# Substitutions in a minibinder against a DUF3219 family protein

The target is a DUF3219 family protein from Bacillaceae.

Target sequence: MGKTVALNELTIDADEVELSKAEVGGQSRYQLKLAFKVTHKDYHDVTVELYKNDFLVKVEGAEFHAEIQHYATSVTNLYEEGAVGDFSLTLIEKSN

Starting binder sequence: GPNPGEPRFIGITVVPDENGEPEFVLKLTNAPDELKKILEAYFEKHKKSMSIVKLYDKLQEIALKWQKEQ

Every structure and every change in binding described here comes from a computational prediction, and none has been measured.

## D57E

Problem: D57, in the binder's second helix, hydrogen-bonds to target Y51 and rests against it. What happens when this acidic side chain grows by one methylene?

Solution: Predicted affinity is essentially unchanged, and the parent sequence keeps D57. Glutamate makes the same contacts with target Y51, so either length appears to fit.

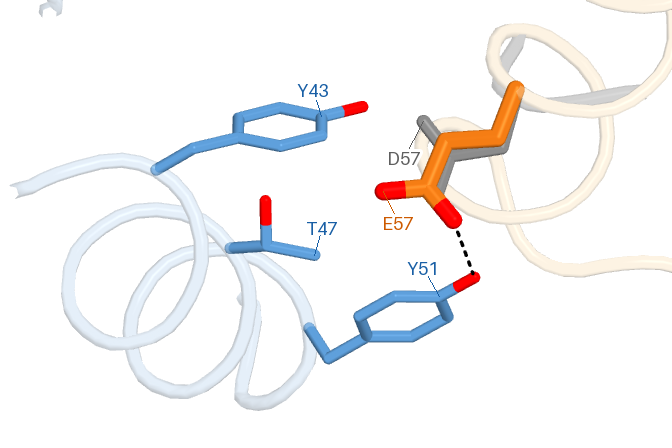
D57E beside target Y43, T47 and Y51, with the old side chain in gray, the new one in orange and target residues in blue. Only one of the repeated predictions is pictured each time, with dashes for its possible hydrogen bonds; the text goes by what most predictions agree on, which may be fewer bonds.

## G11W

Problem: G11, in the binder's first strand, only grazes target H70, Y71 and A72. How does tryptophan fare here?

Solution: The variant is far inferior by the score, so glycine stays. The indole lies against target H70, A72 and S88, but binder I10 loses its backbone hydrogen bond with T73 and its contact with V75. Binder Q60 also loses its bond to the target's T76 backbone. The bulky ring probably pries the paired strands apart.

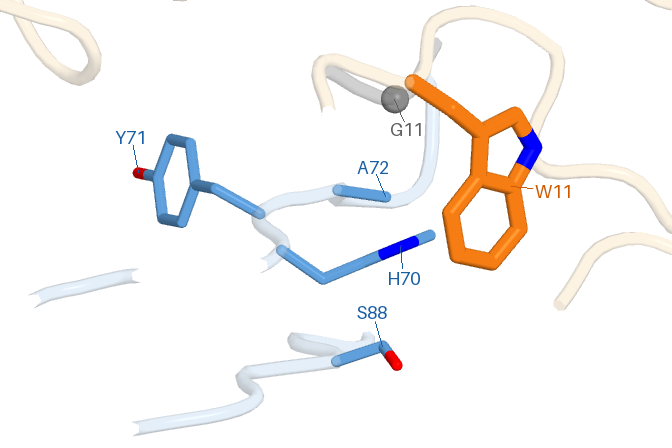
G11W with target H70, Y71, A72 and S88.

## F9W

Problem: F9, in the same binder strand, covers target T73, S74 and D86. What does a larger aromatic ring do?

Solution: This variant outperforms the parent sequence in silico, and F9W is carried forward. Tryptophan retains those contacts and also reaches target A72 and S88. Its broader face likely spans the neighboring target strands more fully.

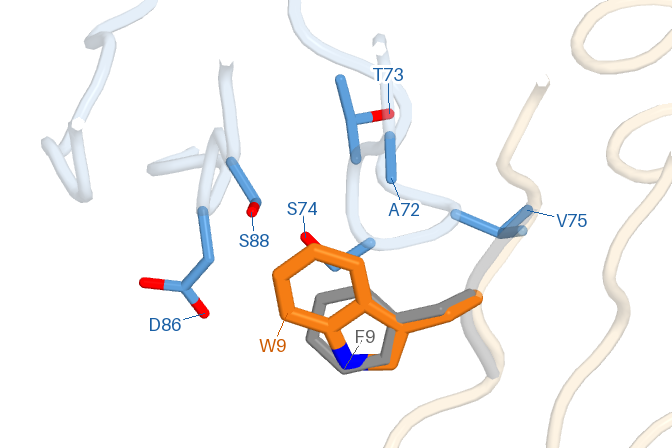
F9W with target A72, T73, S74, D86 and S88.

## D57G

Problem: Binder D57 meets target Y51 through both packing and a hydrogen bond. What follows from removing its side chain?

Solution: Predicted affinity is lower, and D57 is retained. Glycine makes no lasting contact with the target, and a new bond from the backbone of binder I12 to target H70 does not compensate. The cost plausibly comes from releasing Y51, which both acids engage, and from glycine's tendency to loosen helices.

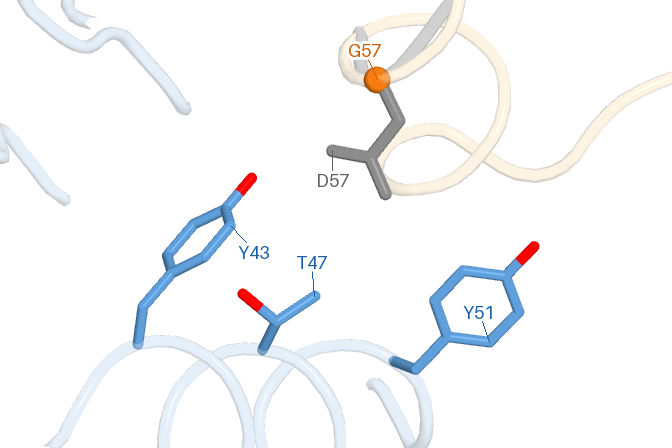
D57G near target Y43, T47 and Y51.

## L64P

Problem: L64, late in the binder's second helix, sits against the target loop formed by V75, T76 and N77. How does the complex respond to proline?

Solution: The substitution is predicted to destabilize the complex greatly and is dropped. Proline touches only target V75. Besides covering less of the loop, it lacks a backbone amide hydrogen and may distort the helix.

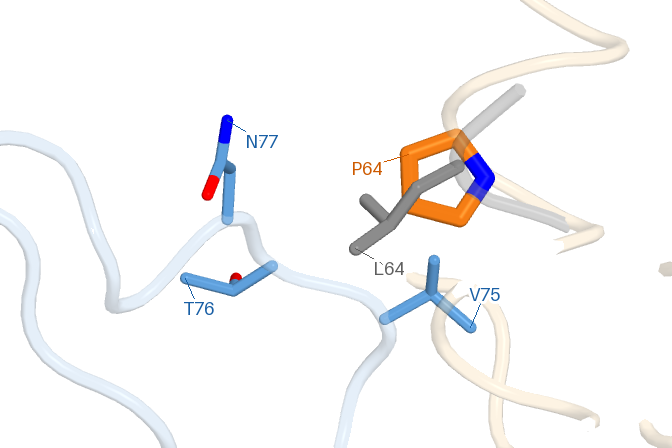
L64P with target V75, T76 and N77.

## L64H

Problem: Binder L64 offers target V75, T76 and N77 a purely nonpolar side chain. What if histidine's polar ring takes its place?

Solution: The variant underperforms by a wide margin in silico, so leucine remains. Histidine hydrogen-bonds to target N77 and lies against N77 and Y79, leaving V75 and T76. Meanwhile, binder D57 gains a bond to target Y43 but stops packing against Y51. The new polar contacts seem a poor exchange for leucine's fit against V75.

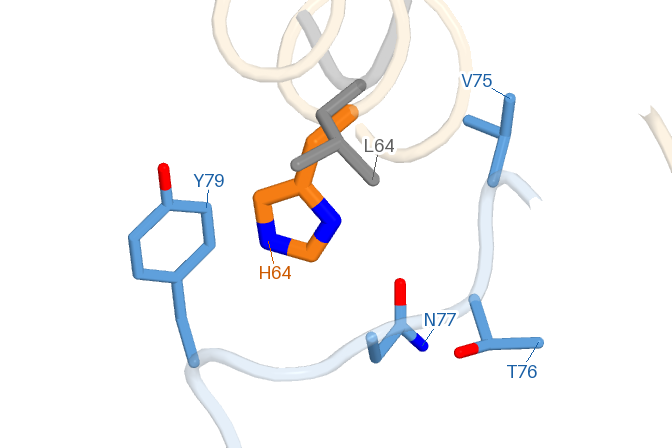
L64H with target V75, T76, N77 and Y79.

## R8M

Problem: R8, in the loop before the binder's first strand, leans on target V75, and their backbones share a hydrogen bond. What is the effect of methionine?

Solution: The substitution is computed to be favorable, and R8M joins F9W in the parent sequence. Both interactions with target V75 persist, so the contacts alone do not explain the gain. An uncharged side chain may simply be a better neighbor for valine.

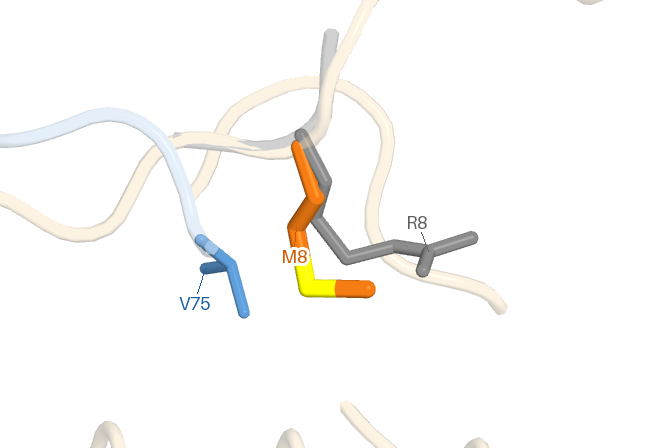
R8M beside target V75.

## S51Y

Problem: The binder's loop residue S51 makes only glancing contact with the target's Y51. Does a tyrosine on the binder side change anything?

Solution: The two sequences are about level by the score, and serine stays. The new ring finds no stable partner on the target, which may be why it matters little. Binder Q60 trades a hydrogen bond to the backbone of target T76 for one to that of S74.

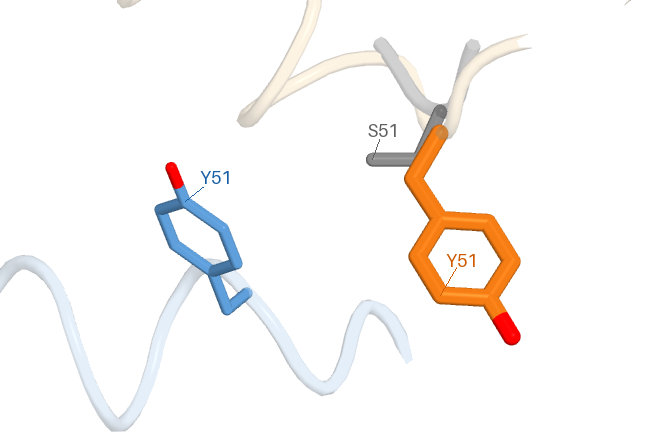
Binder substitution S51Y near the target's Y51.

## M8L

Problem: Binder M8 now supplies the packing and backbone bond to target V75. How does branched leucine compare?

Solution: Predicted affinity hardly moves, so M8 is kept. Leucine preserves both interactions, while binder Q60 picks up a hydrogen bond to target Y43. The tie suggests that nonpolar character counts for more than exact shape at position 8.

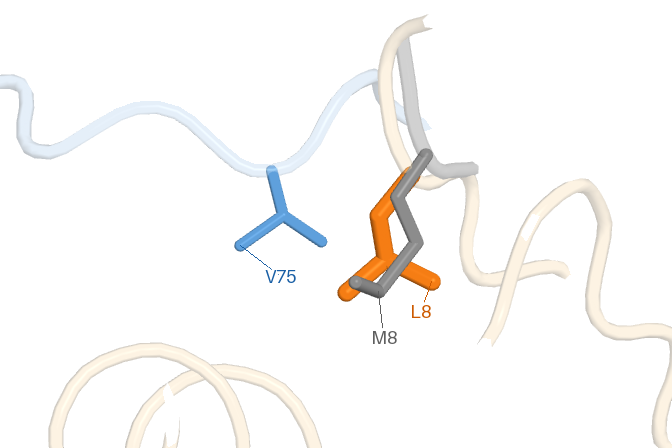
M8L beside target V75.

## L64N

Problem: Asparagine is branched like leucine but ends in an amide. What happens when it replaces binder L64 against target V75, T76 and N77?

Solution: The change is computed to be unfavorable and is not adopted. Asparagine merely brushes target V75 and G82, and binder Q60 loses its bond to the T76 backbone. A smaller, polar group apparently cannot reproduce leucine's packing on this loop.

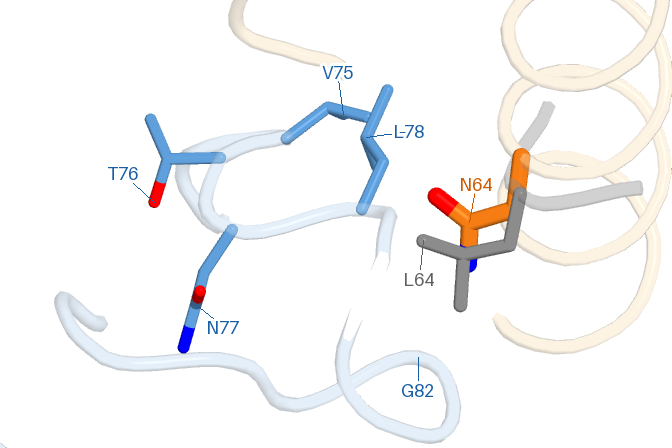
L64N with target V75, T76, N77 and G82.

## I10S

Problem: I10, in the binder's first strand, pairs its backbone with target T73 and lays its side chain on V75. What does serine do here?

Solution: This variant is inferior by the score, and isoleucine remains. The backbone bond with target T73 survives, but the V75 contact disappears. The position therefore seems to contribute hydrophobic packing as well as strand pairing.

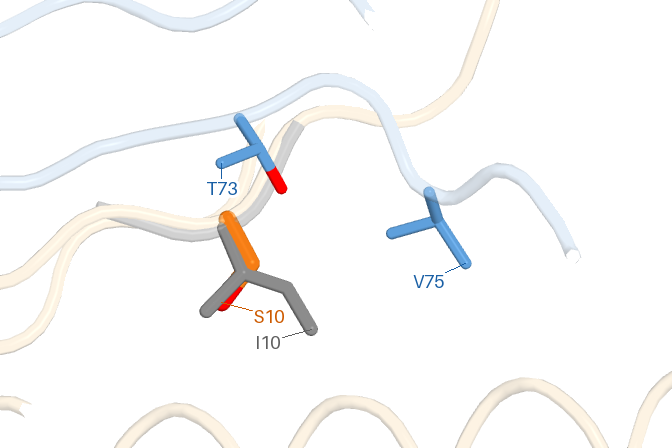
I10S with target T73 and V75.

## I12L

Problem: Further along that binder strand, I12 shares a backbone hydrogen bond with target Y71. Does swapping it for its isomer matter?

Solution: The variant performs about equally in silico, leaving I12 in the parent sequence. Leucine keeps the bond with target Y71 and adds one from its backbone to H70. Both involve the binder's main chain, which a similarly sized aliphatic residue can presumably support just as well.

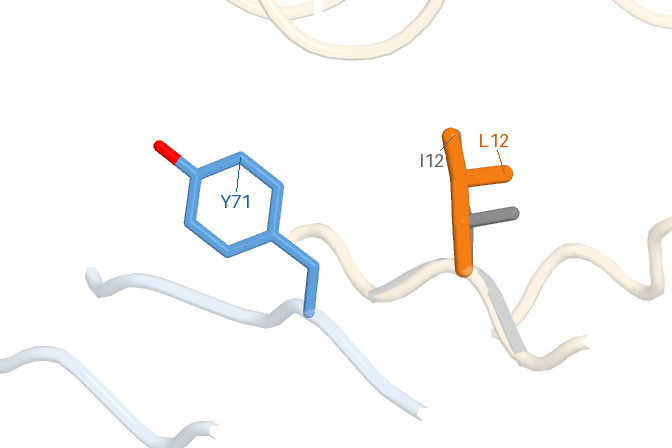
I12L beside target Y71.

## W9Q

Problem: Binder W9 stretches across target A72, T73, S74, D86 and S88. How does glutamine fare on this largely polar patch?

Solution: Predicted affinity is much lower, so tryptophan stays. Glutamine reaches only target A72 and T73, although binder Q60 gains a bond to the S74 backbone. Taken with the phenylalanine comparison, this suggests that the patch rewards broad, flat coverage despite its polarity.

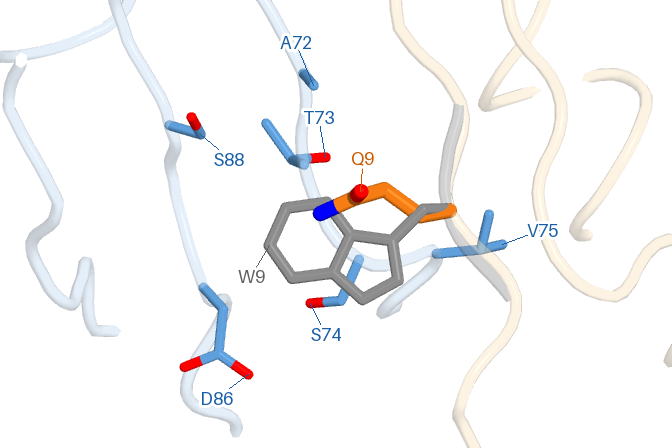
W9Q with target A72, T73, S74, D86 and S88.

## G11S

Problem: Binder G11 lies just within reach of target H70, Y71 and A72. What comes of giving it a serine side chain?

Solution: The substitution is computed to be roughly neutral, and glycine is retained. Serine settles against target A72 without disturbing other contacts. There appears to be room for a small residue here, though not for tryptophan.

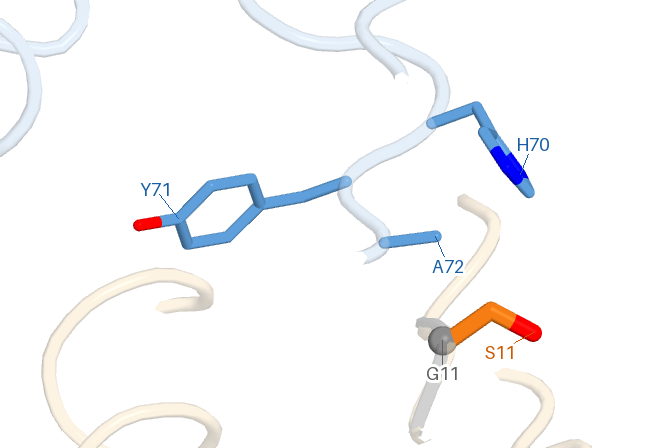
G11S with target H70, Y71 and A72.

## L64A

Problem: Alanine is small, nonpolar and well suited to helices. What happens when it stands in for binder L64 at target V75, T76 and N77?

Solution: The variant is markedly inferior by the score and is set aside. Alanine has no persistent target contact, so helix compatibility alone seems insufficient. Every replacement tried here gives up some of leucine's packing, although the contacts do not explain why asparagine costs less than the others.

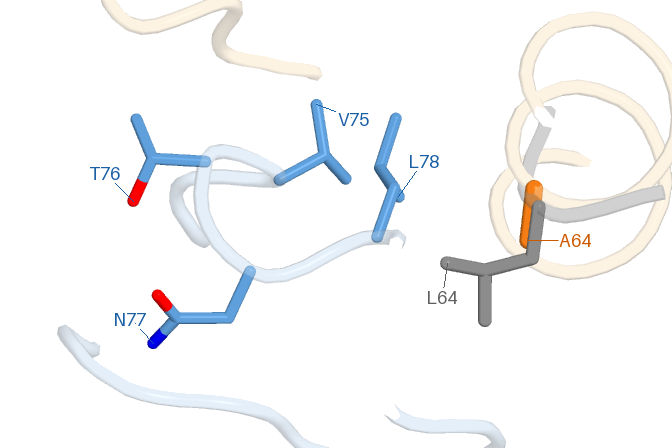
L64A with target V75, T76, N77 and L78.

## Y56I

Problem: Y56, in the binder's second helix, presses against target Y71 and T73 and hydrogen-bonds to both the side chain and backbone of T73. What is the effect of isoleucine?

Solution: The substitution is predicted to stabilize the complex, and Y56I enters the parent sequence alongside R8M+F9W. Isoleucine keeps only the contact with target Y71. However, the backbone of binder I12 gains a bond to target H70, while binder Q60 shifts its bond from the T76 backbone to that of S74 and now rests on V75. The smaller residue may let its neighbors seat better, outweighing the lost hydrogen bonds.

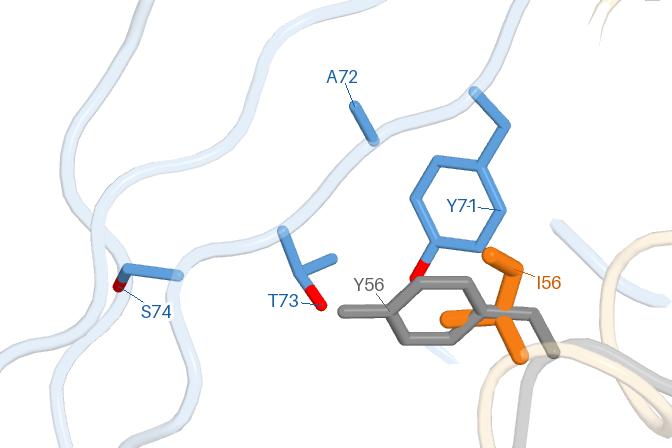
Y56I with target Y71, A72, T73 and S74.

## I12R

Problem: Binder I12 now bonds through its backbone to both target H70 and Y71. How does a long, charged side chain affect this arrangement?

Solution: Arginine underperforms isoleucine in silico and is not kept. Both bonds remain, but binder V14 loses its packing against target Q69, as does binder V53 against target Y71. Accommodating arginine probably displaces these nearby side chains.

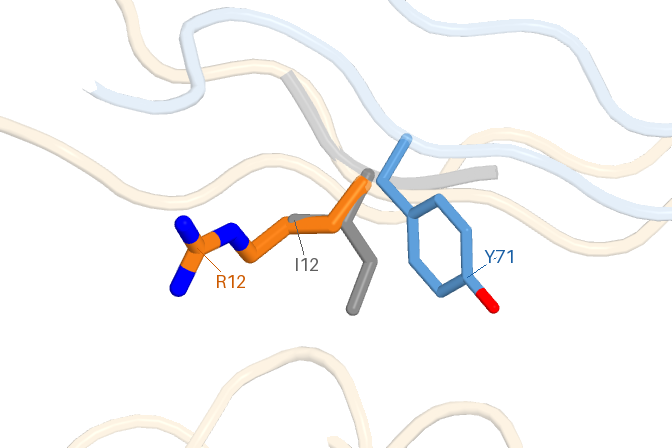
I12R beside target Y71.

## I12F

Problem: Binder I12 engages target H70 and Y71 through its main chain. What does an aromatic side chain do in its place?

Solution: Predicted affinity is lower, and I12 stays. Phenylalanine retains the backbone bonds and contacts target I68 and Y71, but binder I52 loses its hold on those same residues. The ring seems to crowd out an existing contact, a disruption that leucine avoids.

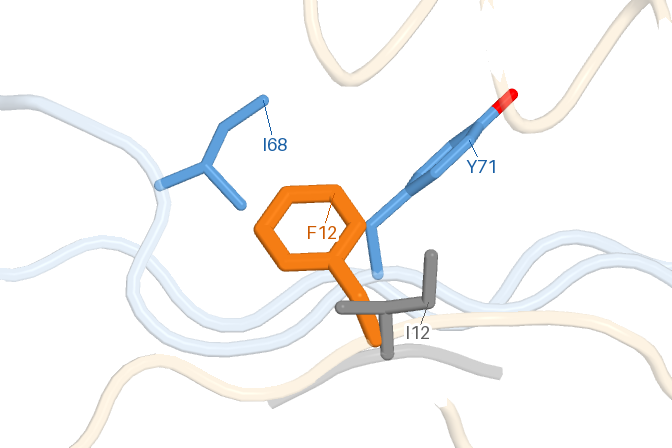
I12F with target I68 and Y71.

## R8M+F9W+Y56I

The best design overall carries R8M+F9W+Y56I. It is far superior to the starting binder by the score, and its interface is predicted with confidence.

Final binder sequence: GPNPGEPMWIGITVVPDENGEPEFVLKLTNAPDELKKILEAYFEKHKKSMSIVKLIDKLQEIALKWQKEQ

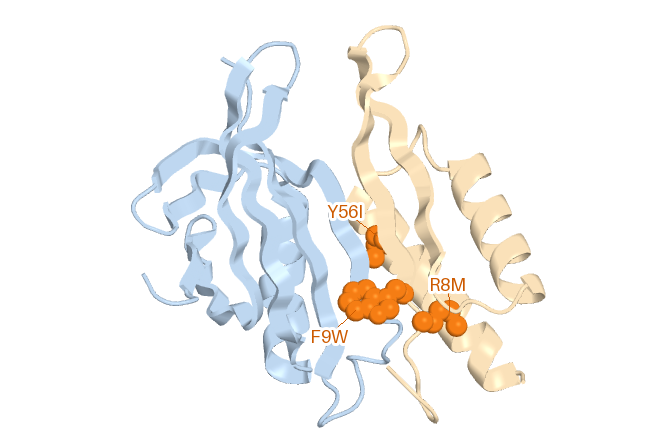
The final complex, with the target in pale blue, the binder in pale orange and the side chains of R8M+F9W+Y56I as orange spheres.

## What this target wants from a binder

The predictions favor a binder that pairs with the target's strand, using backbone hydrogen bonds from binder positions 8, 10, 12 and 14 to target V75, T73, Y71 and Q69. Along this binder segment, they prefer methionine or leucine at 8, tryptophan's broad ring at 9, hydrophobic isoleucine at 10, a small residue at 11, and isoleucine or leucine at 12.

The binder's second helix completes the modelled interface. Its I52, V53 and I56 gather around target Y71, with isoleucine preferred to tyrosine at 56. Either acidic residue serves at 57, although its contacts with target Y51 are not prominent in the final model. Binder Q60 hydrogen-bonds to target T73 and S74, and binder L64 covers the loop from V75 to N77 better than any replacement tried.

The predictions disfavor a bulky ring at binder position 11, arginine or phenylalanine at 12, glycine at 57, and polar or undersized residues that give up packing at 9, 10 or 64. A new contact is best judged together with what it displaces, since a side chain can touch more of the target while predicted affinity falls.